Changing the loops of a nanobody against a DUF4258 protein

The target is a bacterial protein containing a DUF4258 domain. Its site takes in the end of a helix, several strand positions and nearby loops.

Target sequence: MIRYDPHAFFQINRREILTSLVEETIANPDKIETKGNKCSFLKCYPERRKMLRVVTREDDHEYVITAYFDRRKPCG

Starting nanobody: QVQLVESGGGLVQAGGSLRLSCAASRRLSDGYAVAWFRQAPGKEREFVAKIILIRDSTTYGDSVKGRFTISRDKGKNTVYLQMDSLKPEDTAVYYCAAVDLSIYFRPGDEYDYWGQGTQVTVSS

Co-folded model of the target and the binder:
Amino acid sequence: MIRYDPHAFFQINRREILTSLVEETIANPDKIETKGNKCSFLKCYPERRKMLRVVTREDDHEYVITAYFDRRKPCG
Amino acid sequence: QVQLVESGGGLVQAGGSLRLSCAASRRLSDGYAVAWFRQAPGKEREFVAKIILIRDSTTYGDSVKGRFTISRDKGKNTVYLQMDSLKPEDTAVYYCAAVDLSIYFRPGDEYDYWGQGTQVTVSS
């Protein structure tokens, strides 16, 4: 069950990111990155021509720290 | 580099079951995606199922959803495809494929390592 840090939930809502996209990105990523105590799941959404980045704890991939569309890695 | 070897193919009657195995030559890190593809003569290669090892999350092609199950055995470096309720249209060579998503960005569902394939034949 995906859980959100309270700050993450606020940011995701403010950025108008559907939690369904966050869940999809974690379940079926196009790229995975691990750095320190964090893990990033990345998925290209061609209809938006953007890459969604979802950051979780490395030790708990169901705990979301933040999510945003990563402008540094466009796709589509 | 990784070598993949499929096994478990054969001849089965419609409605029957088979379990395919994909043995990797070494332990695959959690960043890997492992998938099954199939190709019948004269047809394009078709995605069947995928497992992403970091969460063991699975994705299925529409034609096999509900009938096939992908899974893995961490202790044996082996990914399985359990195929139930088989139909003649499932007849194909089945290929195992893998890619390290911690290294590569693969939005086109592209894979770097491929097995040689195992034949599955479903008779009426």

The nanobody's CDR2 loop meets target I26 to P29 and reaches target I32, F41 and H61. Its CDR3 loop runs along the target strand D30 to I32 and touches target M51. Numbering is sequential along each chain, not by an antibody scheme. All structures and effects here are computed, and none has been confirmed by experiment. Each mutant is made from, and compared with, the best nanobody so far, called the parent.

The first mutant is R55->T/I103->S/Y104->E/F105->Y. In CDR2, R55 lies against target I26 and H61 and forms a salt bridge with target E62. In CDR3, I103 and Y104 graze the strand, while F105 covers target D30, K31 and M51. Predicted binding is essentially unchanged, and the parent is kept. T55 meets target F41 and H61, and S103 gains a backbone hydrogen bond to target K31. These gains may offset the losses, which include the salt bridge and binder R106's backbone bond to target D30.

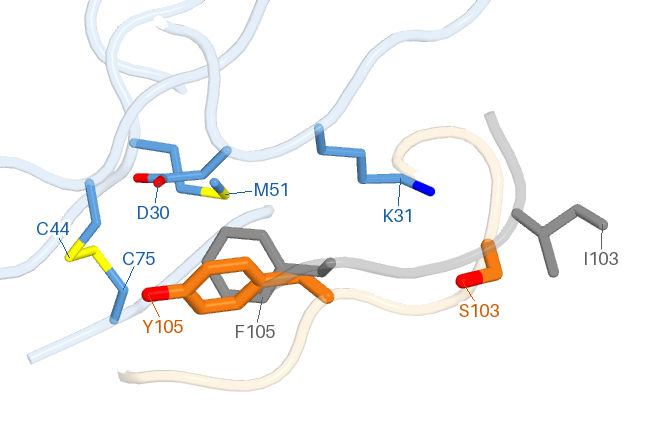
F105->Y and I103->S near target D30, K31 and M51, with old side chains gray, new ones orange and target residues blue. In every panel, a dashed line is a polar contact in that particular model; some don't hold up in repeat predictions, and the text doesn't count them.

L101->T alters a CDR3 leucine that rests on target I32 and pairs with it backbone to backbone. This is predicted to weaken binding greatly. The model cannot place the mutant reliably, perhaps because the shorter, more polar threonine covers the isoleucine poorly.

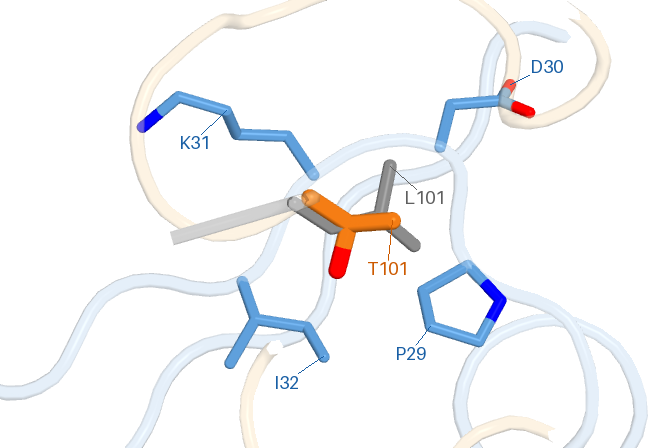
L101->T laid onto the parent's pose, beside target P29 to I32.

S57->T/L101->P/S102->N/Y104->R replaces the same leucine, two CDR3 residues that brush the strand, and a CDR2 serine hydrogen-bonded to the backbone of target A27. By the model, the mutant is far less likely to bind. No dependable complex emerges. Proline lacks an amide hydrogen and could disrupt backbone pairing, though any of the changes may contribute.

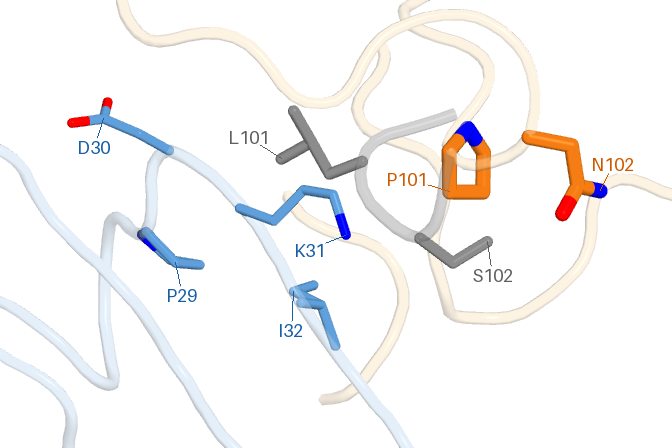
L101->P and S102->N laid onto the parent's pose, beside target P29 to I32.

In G31->L/I103->S/Y104->F/R106->L, the CDR1 glycine and the next two residues only skim the target strand, whereas R106 shares a backbone hydrogen bond with target D30. The combination is computed to be strongly unfavorable. Its binding geometry is uncertain, so no particular contact can be blamed.

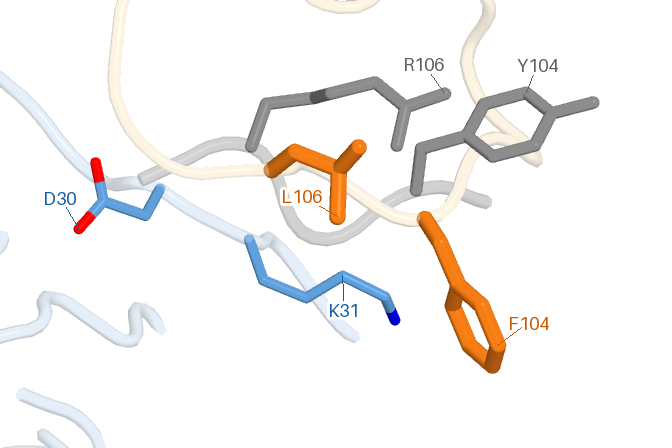
Y104->F and R106->L laid onto the parent's pose, beside target D30 and K31.

R55->G removes the side chain that reaches target I26, H61 and E62. It is predicted to destabilize the complex. Glycine keeps only a faint touch on target H61, apparently giving up packing and a salt bridge for little in return.

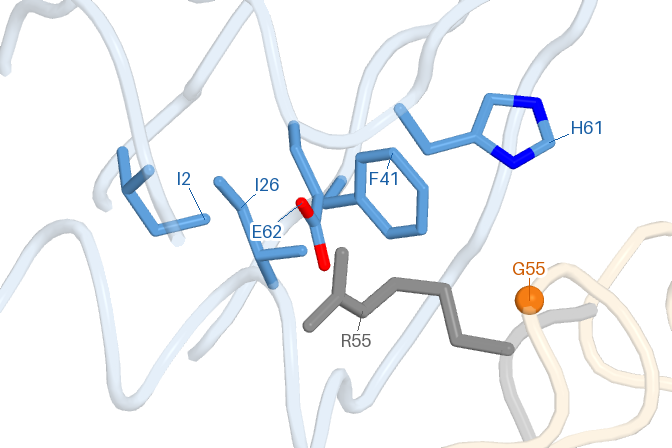
R55->G with target I26, F41, H61 and E62.

S102->K lengthens a CDR3 residue in marginal contact with target K31 and I32. The change is predicted to strengthen binding, and this mutant becomes the parent. K102 makes a backbone hydrogen bond to target K31 and leans on target I32, while binder L101 gains target P29. Lysine's long hydrocarbon stem probably matters here, since no salt bridge appears.

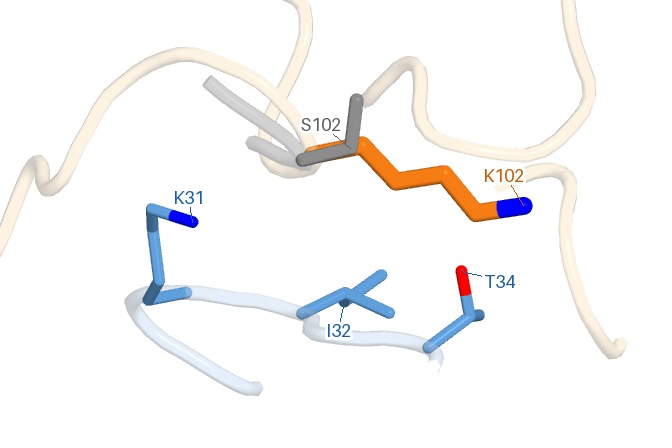
S102->K with target K31, I32 and T34.

R55->V puts a small branched side chain in place of the arginine spanning target I26, H61 and E62. The mutant is more likely to bind, by the model, and is carried forward. Valine sits against target F41. Set beside the glycine result, this suggests that the salt bridge is dispensable when nonpolar packing replaces it.

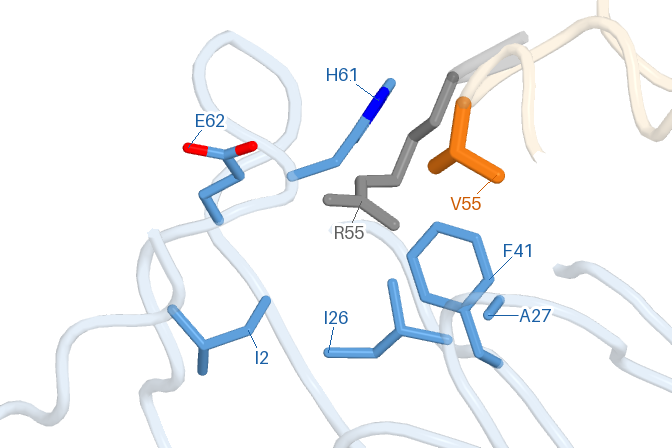
R55->V with target I26, F41, H61 and E62.

F105->Y adds a hydroxyl to the ring lying over target D30, K31 and M51. This is computed to be unfavorable. Tyrosine keeps the same partners, but binder P107 leaves target D30, so the hydroxyl may shift the loop in this parent.

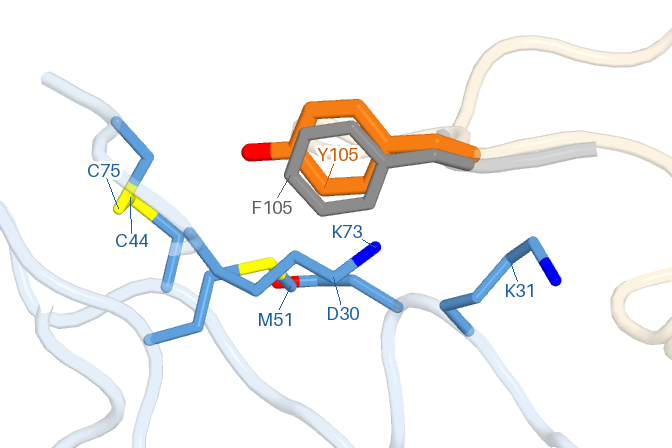
F105->Y with target D30, K31 and M51.

I54->N/V55->T/L101->M/Y104->G involves both loops. I54 contacts target I32, F41 and H61, V55 meets target F41, L101 covers target P29 and I32, and Y104 is peripheral. The set is predicted to destabilize the complex severely. The model finds no convincing arrangement, plausibly because polar residues at 54 and 55 suit the hydrophobic patch poorly, although their effect is not isolated.

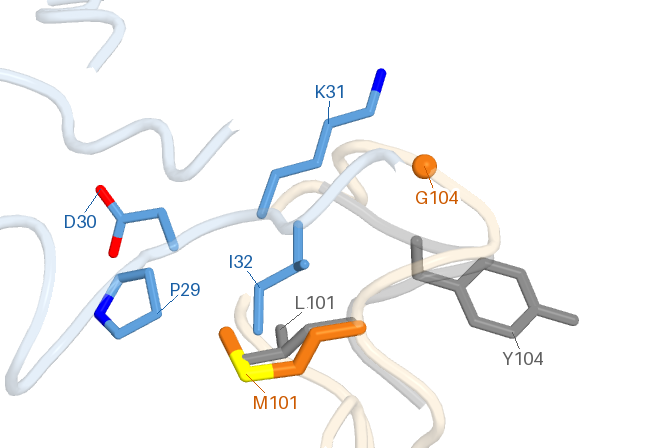
L101->M and Y104->G with target P29 to I32.

I54->V/L101->F/K102->E/F105->Y changes three residues gathered around target I32, plus the ring on target M51. Binding is predicted to weaken sharply. Without a trustworthy structure, the cause cannot be divided among altered sizes and reversed charge.

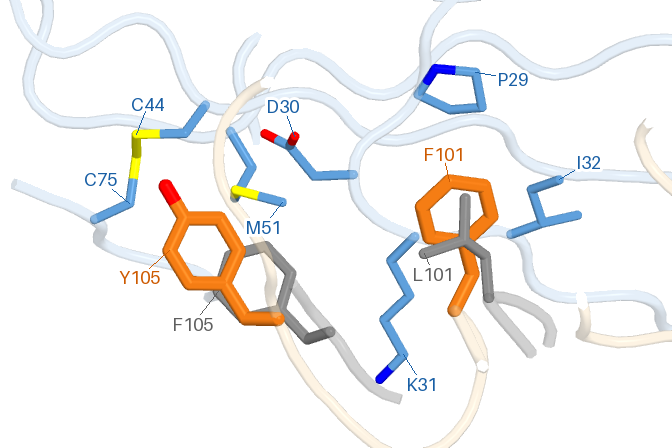
F105->Y and L101->F with target P29 to I32 and M51.

L101->F alone exchanges the leucine on target P29 and I32 for an aromatic ring. The model makes this mutant much less likely to bind and gives it no settled position. Since threonine also fares badly, the site seems to require leucine's shape as well as its nonpolar character.

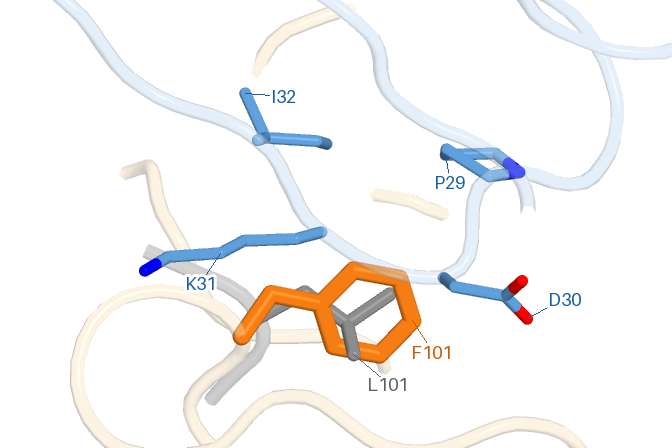
L101->F with target P29 to I32.

R106->G strips the side chain from a CDR3 residue whose backbone bonds to target D30. The computed effect is highly unfavorable. Glycine makes no lasting contact, and binder P107 also loses target D30. Added flexibility may loosen the loop, so even a backbone contact can depend on residue identity.

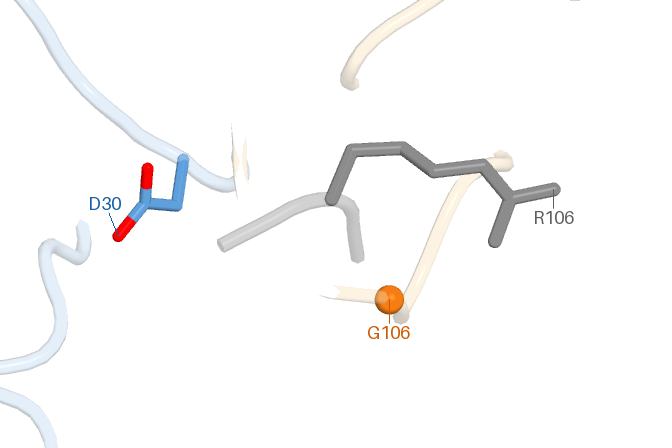
R106->G with target D30.

S57->I replaces the serine that touches target A27 and hydrogen-bonds to its backbone. It is predicted to weaken binding. Isoleucine preserves the touch but has no hydroxyl, and the missing bond is the likely cost.

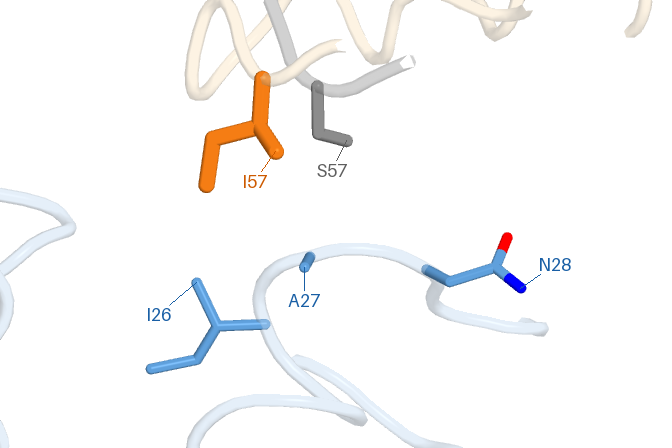
S57->I with target I26, A27 and N28.

In T59->I/I103->Q/Y104->E/F105->Y, the CDR2 threonine scarcely reaches target N28, I103 and Y104 graze the strand, and F105 covers target D30, K31 and M51. Together the changes are predicted to stabilize the complex, and all pass into the new parent. I59 presses against target N28, Q103 adds a backbone hydrogen bond to target K31, E104 stays peripheral and Y105 retains the ring's contacts. The gains seem to outweigh the loss of binder L101's contact with target P29 and of binder R106 and P107's contacts with target D30. No single change can be credited, and F105->Y was unfavorable alone.

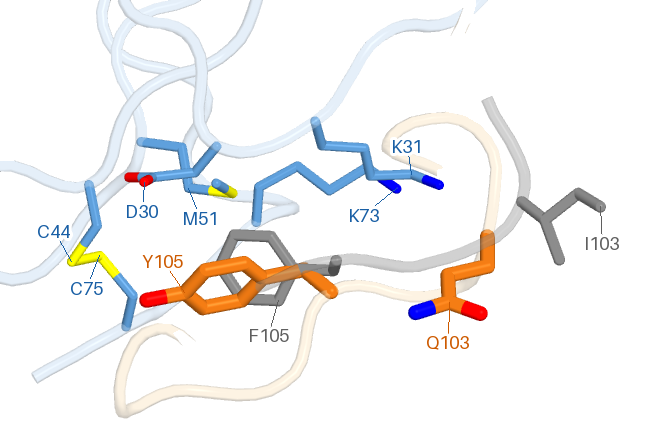
F105->Y and I103->Q with target D30, K31 and M51.

T58->A trims a CDR2 residue with no persistent target contact. The change is computed to be neutral and is not kept. Alanine likewise stays off the target, which probably explains the indifference.

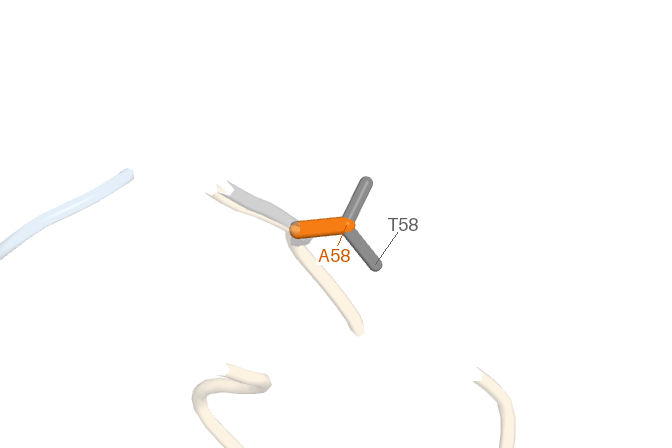
T58->A, with no target residue close enough to draw.

D100->N removes a charge from a CDR3 residue that does not engage the target. Predicted binding stays about level, and the parent stands. Asparagine finds no partner either, suggesting that this charge matters little to the interface.

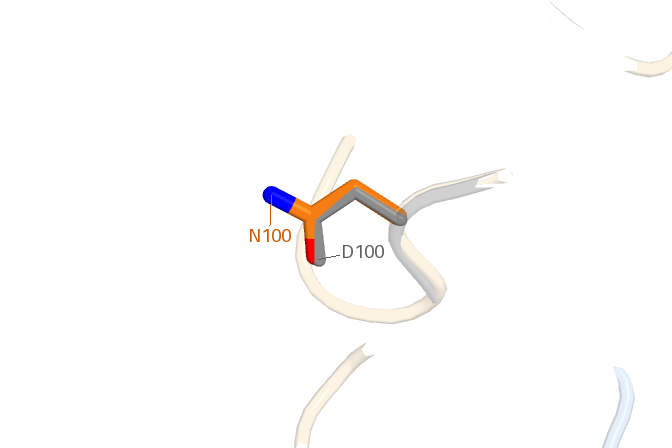
D100->N, with no target residue close enough to draw.

I54->P/V55->L/K102->H/D109->R alters the CDR2 pair on target F41 and H61, the lysine on target K31 and I32, and a noncontacting CDR3 aspartate. The mutant is predicted to destabilize the complex markedly. H102 adds contact with target E33 and a hydrogen bond to target T34, and binder E104 forms a salt bridge with target K73. However, P54 and L55 retain only target H61. New polar contacts apparently cannot repay CDR2's lost hold on target I32 and F41.

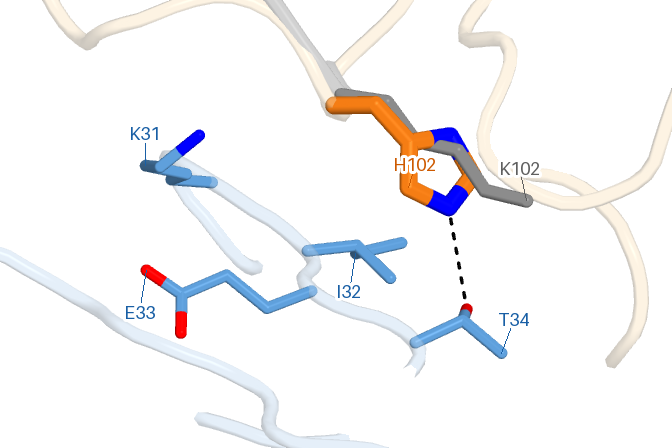
K102->H with target K31 to T34.

Y32->F deletes a hydroxyl from a CDR1 residue with no regular target partner. By the model, the mutant is about as likely to bind as the parent, which is retained. Phenylalanine also remains outside the interface.

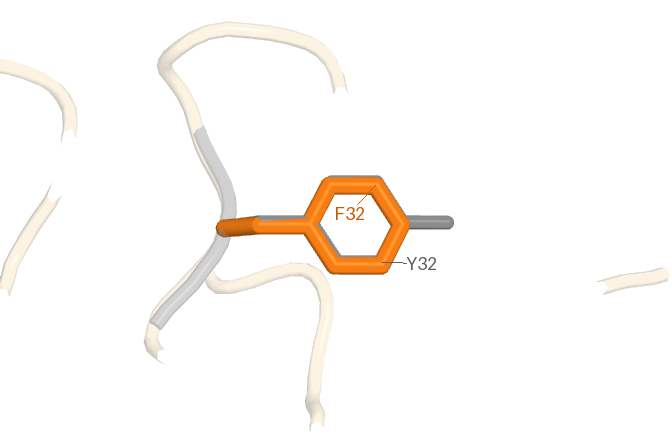
Binder Y32->F, with no target residue close enough to draw.

I59->T/K102->V/Q103->T/Y105->L changes the isoleucine on target N28, both residues hydrogen-bonded to target K31, and the ring over target M51. This is predicted to weaken binding substantially. V102 and L105 keep their predecessors' partners, but T59 withdraws from target N28, T103 loses its hydrogen bond, and binder V55 loses a contact with target H61. These losses may share responsibility.

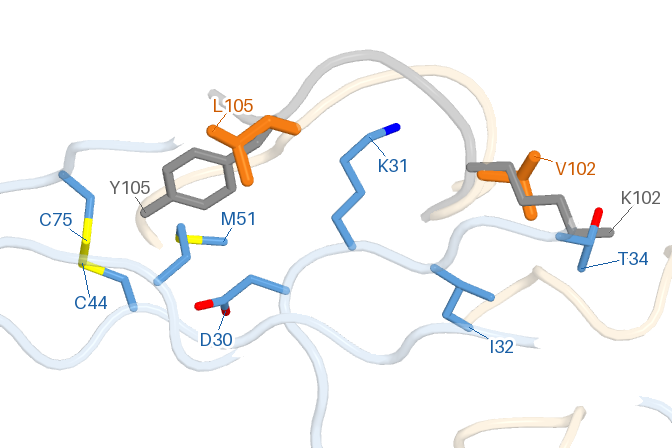
Y105->L and K102->V with target D30, K31, I32 and M51.

The best design overall carries R55->V/T59->I/S102->K/I103->Q/Y104->E/F105->Y. By the model, it is far more likely to bind than the starting nanobody, and its interface is predicted with confidence.

Final nanobody: QVQLVESGGGLVQAGGSLRLSCAASRRLSDGYAVAWFRQAPGKEREFVAKIILIVDSTIYGDSVKGRFTISRDKGKNTVYLQMDSLKPEDTAVYYCAAVDLKQEYRPGDEYDYWGQGTQVTVSS

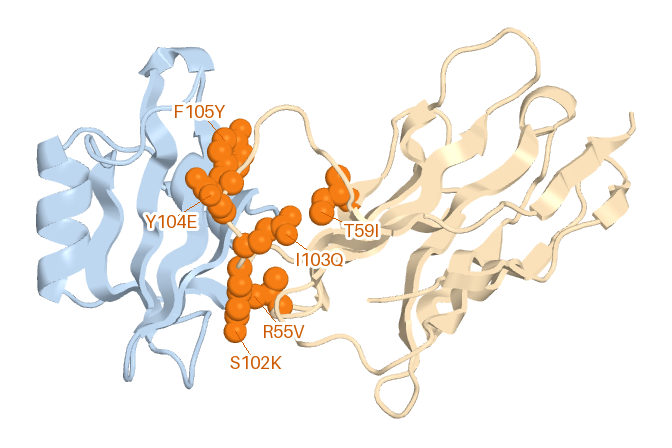
The final complex, with the target pale blue, the nanobody pale orange and side chains that differ from the start as orange spheres.

Against this target, the predictions favor nonpolar cover for target I32 and F41, joined to backbone hydrogen bonds along the strand. In the binder's CDR2, that means isoleucine at 54, a compact hydrophobic residue such as valine at 55, and serine at 57 to bond with target A27. Binder K50 and I59 meet target N28, and binder I52 meets target P29, though their separate contributions are untested. In CDR3, the predictions favor leucine at 101 and lysine at 102 against target I32. Glutamine at 103 and an aromatic ring at 105 complete the modelled interface, with glutamine and tyrosine supported only in combination. The predictions argue against a small polar or aromatic residue at 101, glycine at 55 or 106, and loss of the hydroxyl at 57, while conservative changes at binder positions 32, 58 and 100 offer little.